# Mutating a minibinder against a GyrI-like protein

The target was a GyrI-like small molecule binding domain-containing protein from Bacteroidota, and the sequence used may represent one domain of it. Its binding site spanned helices, strands and loops, and mixed aromatic and methionine side chains with polar and charged ones.

Target sequence: MEIKTHHFAQDLTVYCKKAESFPMGVKAAFQYMHSLVEFDPDRMQLGLSKILPDGGMDYWAGSQELREGEFQRHNLETLTVPAGDYQYVSVKGYMENIPSIGEAFTYLLKHVHHKEHPLGIEWYVSMEEVWCMLRLA

Starting minibinder, 87 residues: MSEKYREKIEKLFRKAEGIMFPAPRDEEDIEELAEEIKEEFKKLAEELGISEEEVFEEFKRLLAERYNPNRPFFKRILKLLDELLKQ

Predicted starting complex, target first:
């Protein structure tokens, strides 16, 4: 896998729906977010994850606002993707290879100099490509 | 197709994109997505006074315009939609 670098110039506020379980609750969380707004290919769609002490995972389906207030009025949780440098792998054809995202994070956790409890970021740049990302320490 | 129908077909397609995105986690999810999209075909066909098959043909055209319809995921969705229309 090829590791690339991406810089976020500003903190990104991500409006989120927490999945009720991982991985089985993830689809419903994204569908909830998509029920609130029209699909727009220019809208950042994110999966955000944290590994729990017991080895489980908290997961959030996240999105950016393209128009002020479109998510705010639904009292959604927010998470911040901090400004800074990130390393990522690009996964193409992820819809046809369900384990590929998990494999990408396994690789990143071994090779990226990250903080002890990193936020896992899945940036779904299109239906054909996802960037699996960790922040550099 | 008139500007009115084209705009509504494109809105349906964007809704279908939201239904499919991001990918399902197993085959049952794929079947559920197809059923949800099929329900949108029914709603729009009733609204416009056209057949669901006509909506499906426009859906296929837009899918091929914006994506590779030969991807296994899209082939599976299209096959399921075709089967649902024949019920």
């Amino acid at each position: 896998m090829e590791i690339k670098t991406h810089h976020f110039a500003q903190d990104l506020t991500v409006y989120c729906k927490k999945a009720e379980s991982f991985p089985m609750g993830v689809k419903a969380a994204f569908q909830y977010m998509h029920s609130l707004v029209e699909f727009d290919p220019d809208r950042m769609q994110l999966g955000l994850s944290k590994i729990l002490p017991d080895g489980g995972m908290d997961y959030w389906a996240g999105s950016q606002e393209l128009r002020e207030g479109e998510f705010q009025r639904h009292n959604l949780e927010t998470l911040t993707v901090p400004a800074g440098d990130y390393q990522y792998v690009s996964v193409k054809g992820y819809m046809e290879n369900i384990p590929s995202i998990g494999e990408a994070f396994t690789y990143l956790l071994k090779h990226v100099h990250h903080k002890e409890h990193p936020l896992g970021i899945e940036w779904y740049v299109s239906m054909e490509e996802v960037w699996c990302m960790l922040r550099l320490a | 197709m008139s500007e009115k129908y084209r705009e509504k077909i494109e809105k349906l397609f964007r809704k279908a994109e939201g239904i499919m995105f991001p990918a399902p986690r197993d085959e049952e999810d794929i079947e559920e997505l197809a059923e949800e999209i099929k329900e949108e075909f029914k709603k729009l066909a009733e609204e416009l006074g056209i057949s669901e098959e006509e909506v499906f043909e426009e859906f296929k055209r837009l899918l091929a315009e914006r994506y590779n319809p030969n991807r296994p995921f899209f082939k599976r969705i299209l096959k399921l939609l075709d089967e649902l229309l024949k019920q």

All structures and binding changes described here came from computer prediction, and none was measured experimentally. Each trial mutated the current lead, initially the starting design, and was compared with it.

Trial 1. P22Y was combined with F73K. The binder's loop residue P22 had rested against target F30 and Y124, while F73, in helix 4, lay on target M95 and E96 and hydrogen-bonded to E96 through its backbone. The pair was predicted to be severely damaging. No reliable binding mode emerged, so crowding by tyrosine could not be separated from the loss of phenylalanine's nonpolar surface.

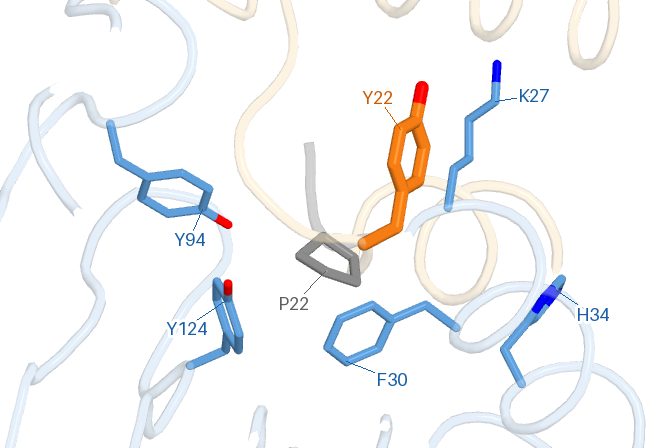
P22Y is shown among target K27, F30, H34, Y94 and Y124, with the old side chain gray, the new one orange and target residues blue. In every panel, a dashed line is a polar contact in that particular model; the text follows the consensus of the predictions, so the two can differ.

Trial 2. I19A and A23G trimmed helix 1 and the following loop. Binder I19 had only grazed target Q31, and A23 had no consistent target partner. The variant ranked far lower and could not be placed with confidence. Such sparse contacts did not explain the result, although glycine may have made the loop too flexible.

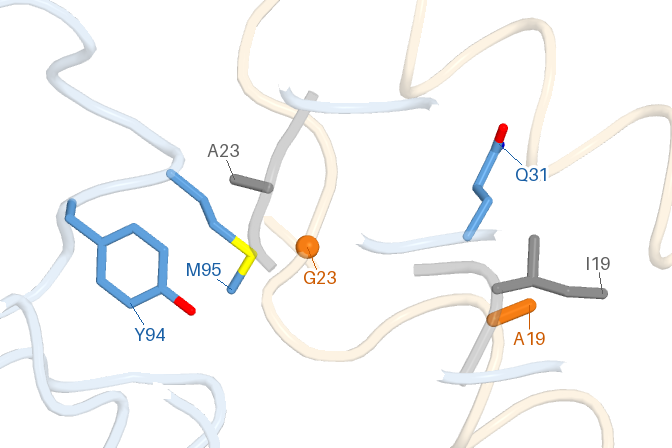
I19A and A23G are shown with target Q31, Y94 and M95.

Trial 3. K11A and E17D both altered helix 1, where K11 had brushed target E38 and E17 had lain against target F39 and M127. A large predicted loss followed, with no dependable model of the complex. Aspartate keeps glutamate's charge but is shorter and less suited to helices, which may have mattered, though neither mutation was tested alone.

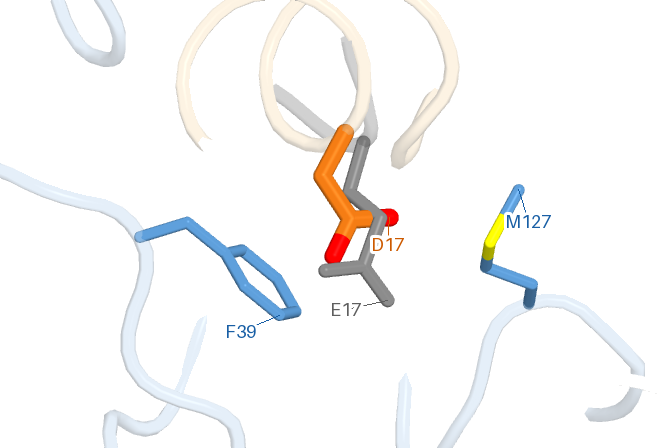
E17D is shown beside target F39 and M127.

Trial 4. P22N was paired with R71S. Binder P22 had contacted target F30 and Y124, while the loop residue R71 formed salt bridges with target E96 and E128 and a hydrogen bond to the backbone of target M127. Together the mutations were predicted to impair binding. N22 only skimmed target F30 and its neighbours, and S71 scarcely reached target E128, which binder F74 now contacted. Weaker packing, lost charge pairing or both could have been responsible.

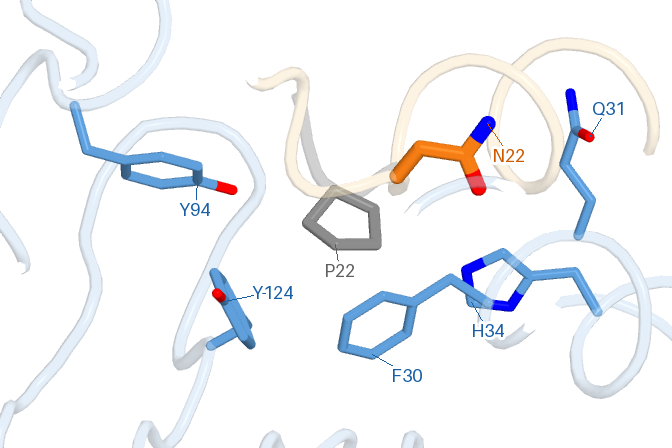
P22N is shown with target F30, Q31, H34, Y94 and Y124.

Trial 5. R71N changed only the arginine that had linked target E96, M127 and E128. It was predicted to be deleterious. Asparagine hydrogen-bonded to E128, but the salt bridges disappeared, as did the packing of binder F73 against target E96. This acidic patch apparently favored a long, positive side chain over the short, neutral ones tried.

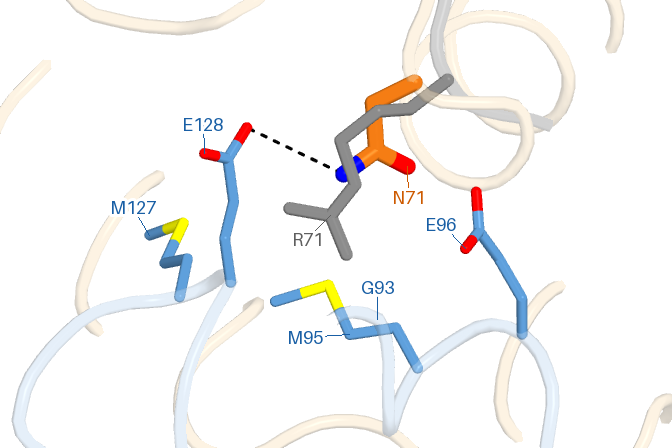
R71N is shown near target M95, E96, M127 and E128.

Trial 6. D26N in the loop after helix 1 accompanied L33M in helix 2. Binder D26 had made glancing contact with target I98, and L33 with target K27 and Q31. The combination was predicted to be advantageous and became the current lead. M33 settled against target K27, while N26 just reached target M24. The backbone of binder I19 gained a hydrogen bond to target Q31, and binder M20 left target M127. Flexible methionine may have fitted lysine's hydrocarbon stem better, but the gain could not be assigned to either mutation.

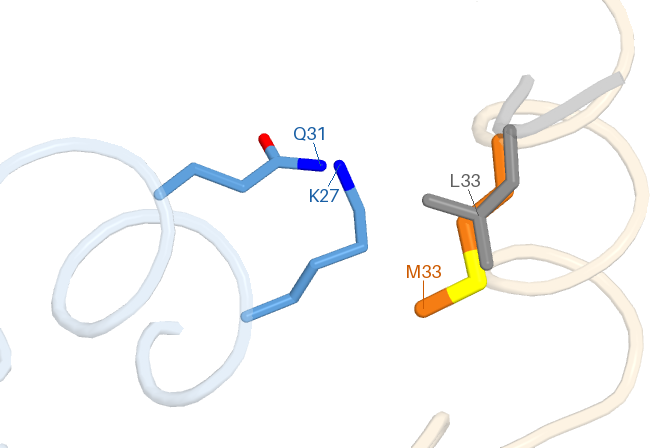
L33M is shown beside target K27 and Q31.

Trial 7. R71N was combined with F73I. In the current lead, R71 paired with target E96 and E128, and F73 covered target M95 and E96. This design ranked far lower. N71 again hydrogen-bonded to target E128, while I73 retained target M95 but lost both packing and the backbone hydrogen bond with E96. The drop exceeded that for R71N on the earlier lead, suggesting that branched isoleucine replaced the flat ring poorly.

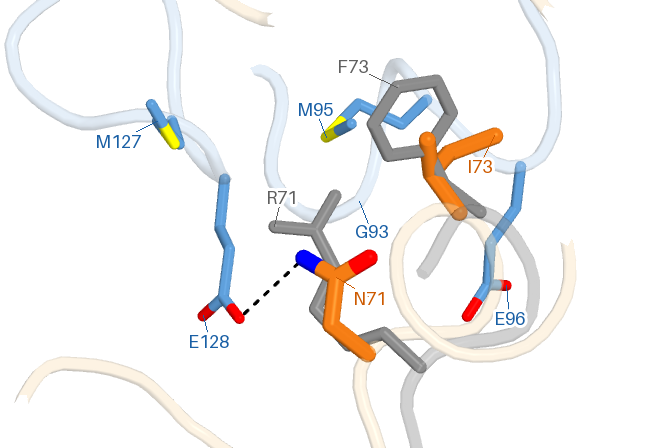
R71N and F73I are shown with target M95, E96, M127 and E128.

Trial 8. R25Y replaced a loop arginine that had leaned on target V26, hydrogen-bonded to target Y59 and Y124, and formed a salt bridge with target E122. The result was a predicted loss. Tyrosine merely brushed target I98, and the links from binder I19 to target Q31 and from binder R71 to target E128 lost their hydrogen bond and salt bridge, respectively. A neutral ring probably could not reproduce arginine's reach and charge.

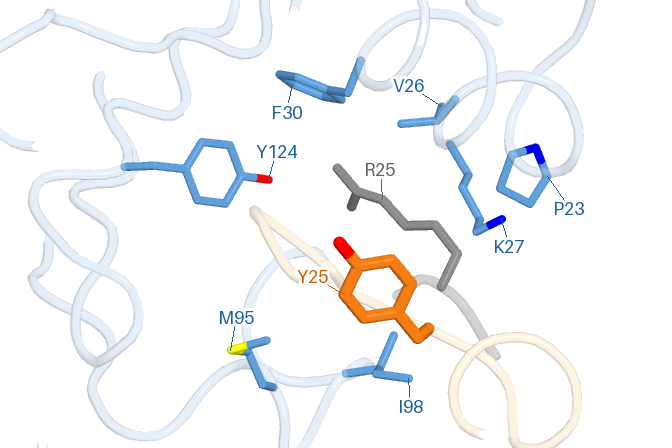
R25Y is shown among target P23, V26, F30, I98 and Y124.

Trial 9. F73R exchanged the ring lying over target M95 and E96 for a positive side chain. It was predicted to be highly deleterious, and no credible binding mode remained. Although the nearby glutamate offered an opposite charge, this result and those with lysine and isoleucine suggested that the position needed a broad nonpolar face.

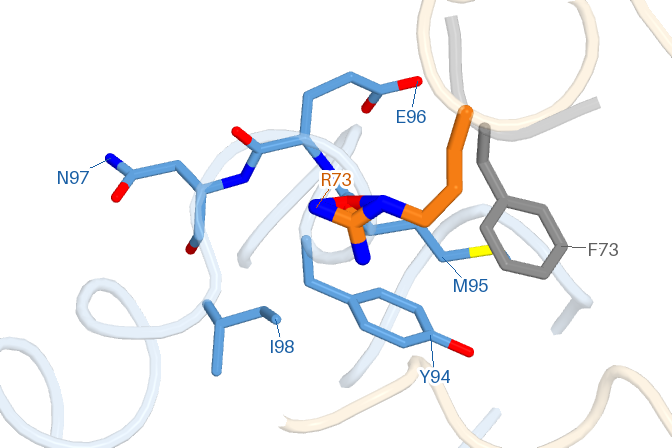
F73R is shown near target Y94, M95, E96 and I98.

Trial 10. F21P was made together with A23G. At the end of helix 1, F21 had contacted target H34, F39, Q45, Y124, S126 and M127, with a backbone hydrogen bond to H34. Binder A23 now rested on target Y94. The pair was predicted to impair binding severely, leaving the binder's placement uncertain. Proline lacks a backbone NH and may have distorted the helix, but A23G had already appeared in another large loss.

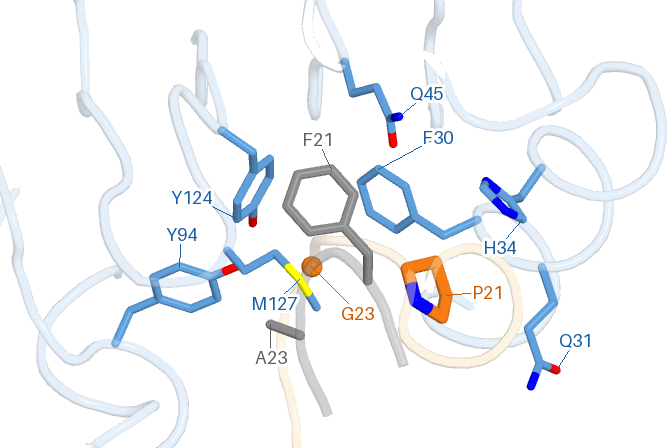
F21P and A23G are shown with target H34, Q45, Y94, Y124 and M127.

Trial 11. A23K lengthened the small loop residue lying against target Y94. The variant ranked far lower and gave no trustworthy complex. Lysine was probably too bulky and charged for this largely nonpolar spot. The glycine variants were also consistent with a preference for alanine, which is compact but restrains the backbone more than glycine does.

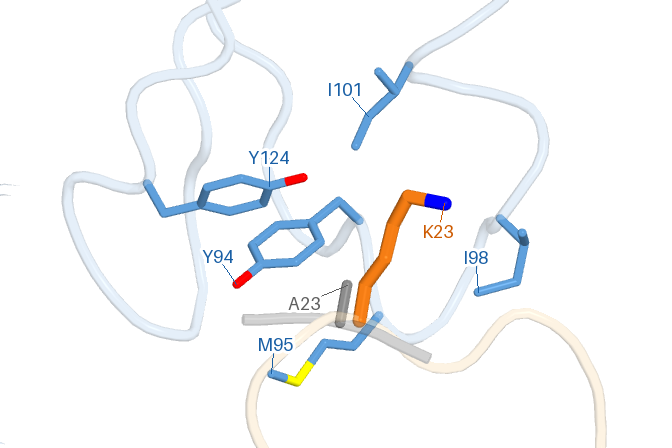
A23K is shown among target Y94, M95, I98, I101 and Y124.

Trial 12. R25I and E36V replaced charged residues with nonpolar ones. Binder R25 had engaged target V26, Y59, E122 and Y124, while E36, in helix 2, formed a salt bridge with target K27 and a hydrogen bond with target Q31. The predicted loss was large. I25 only grazed target P23, M24 and K27, V36 made no lasting contact, and binder M33 slipped off target K27. Losing the arginine probably contributed, and valine, a poor helix former, may have added to the cost.

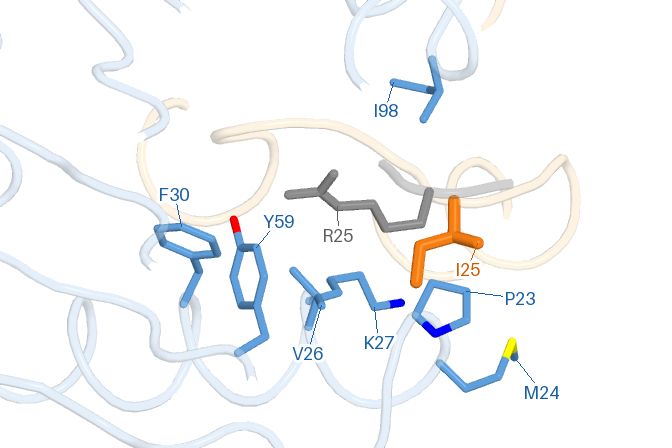
R25I is shown with target P23, M24, V26, K27 and Y59.

Trial 13. F21L substituted leucine for the helix 1 ring that had contacted target H34, F39, Q45, Y124, S126 and M127. It was predicted to improve binding greatly and became the current lead. L21 kept target Q45, Y124 and M127, and its backbone now hydrogen-bonded to target Y94 instead of H34. Binder A23 gained packing and a backbone hydrogen bond with target Y124, and binder M20 returned to target M127. Some helix 1 contacts lapsed, including binder R14's packing against target E38. The smaller, still hydrophobic side chain seemingly let the adjoining loop seat more closely.

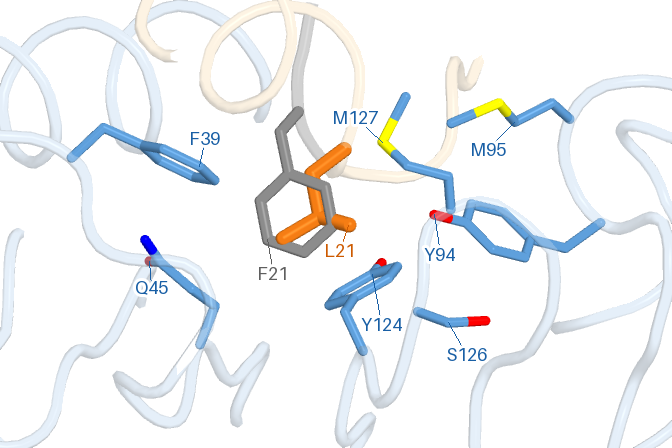
F21L is shown among target F39, Q45, Y94, Y124 and M127.

Trial 14. E17D and G18K changed adjacent helix 1 positions. Binder E17 had lain against target F39, and G18 had lightly touched target H34 and F39. The pair was predicted to be strongly damaging. K18 contacted target F39 and hydrogen-bonded to the backbone of target H34 and V37, while D17 only brushed target M127. Binder L21 lost target Q45, Y94 and Y124, so the helix may have shifted, trading central contacts for peripheral ones. Neither mutation's share was isolated.

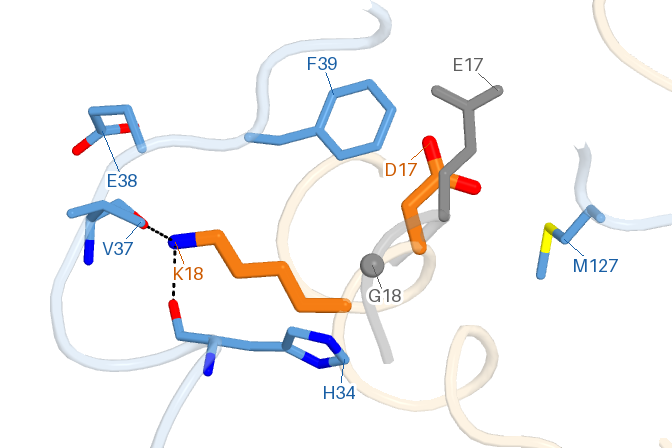
E17D and G18K are shown with target H34, V37, F39 and M127.

Trial 15. P22S removed the loop proline that had rested on target F30. The design ranked far lower. Serine turned to target Q31 and hydrogen-bonded with it, while binder L21 lost target Y94 and Y124, and binder A23 moved from target Y94 to F30. Proline's rigid ring probably held the loop in register, a role that tyrosine and asparagine could not have filled either.

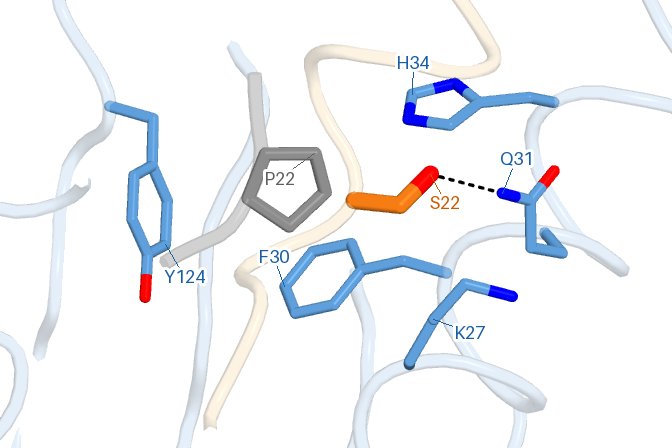
P22S is shown near target F30, Q31, H34 and Y124.

Trial 16. E36L replaced the helix 2 glutamate that had paired with target K27 and lain against target Q31. It was predicted to be neutral, and the current lead was retained. Leucine preserved the Q31 contact, and binder E32 took over the salt bridge to K27. That compensation, with leucine suiting a helix better than valine, may explain the tolerance.

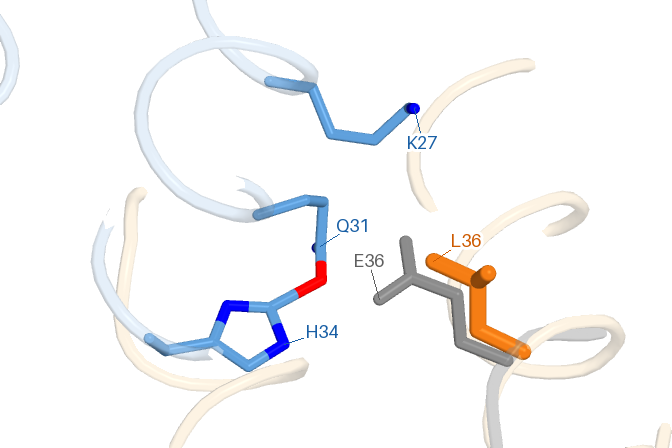
E36L is shown beside target K27, Q31 and H34.

Trial 17. R25Q was combined with E36L. Binder R25 had contacted target P23 and V26, hydrogen-bonded to target Y59 and paired with target E122, while binder E36 engaged target K27 and Q31. The combination was predicted to be deleterious. Q25 kept only target P23, and L36 again lay against target Q31. Because E36L alone was tolerated, the likely cause was glutamine's lack of arginine's length and charge.

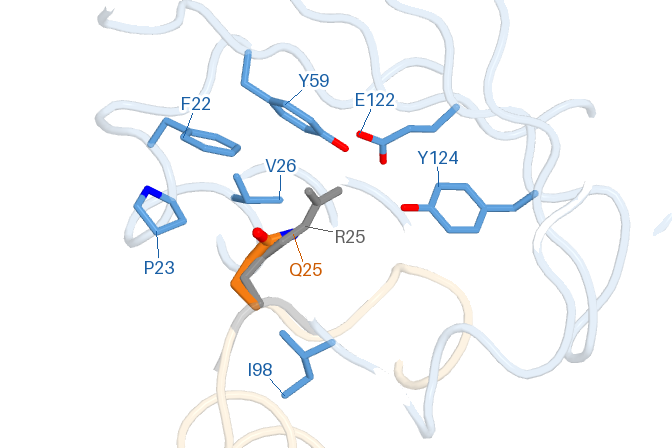
R25Q is shown among target P23, V26, Y59, E122 and Y124.

The best design carried D26N and L33M from trial 6 and F21L from trial 13. It ranked far higher than the starting design, and its interface was predicted with confidence.

Final sequence: MSEKYREKIEKLFRKAEGIMLPAPRNEEDIEEMAEEIKEEFKKLAEELGISEEEVFEEFKRLLAERYNPNRPFFKRILKLLDELLKQ

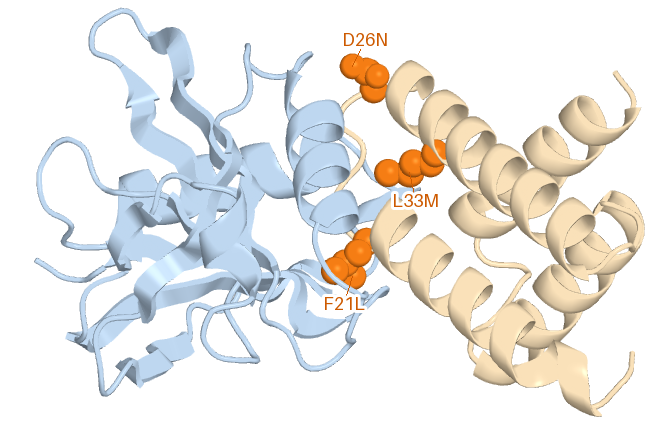
The final complex is shown with the target pale blue, the binder pale orange and the side chains that differ from the start as orange spheres.

For this target, the predictions favored a compact, nonpolar segment at binder positions 21 to 23: leucine against target Q45, Y124 and M127, proline on target F30, and alanine against target Y94 and Y124. Backbone hydrogen bonds to those tyrosines accompanied the close fit. The predictions also favored arginine at binder position 25, reaching target Y59 and E122, arginine at 71 beside target E96 and E128, and phenylalanine at 73 over target M95. Position 36 was more permissive, accepting glutamate or leucine, while N26 and M33 were supported only as a pair.

The changes to avoid, by these predictions, were neutral replacements for either arginine, a positive charge at binder position 23 or 73, and loss of the proline at 22. E17D, G18K, F21P and A23G also warranted caution, although each was tested only alongside another mutation. New hydrogen bonds did not compensate when binder residues 21 to 23 were displaced.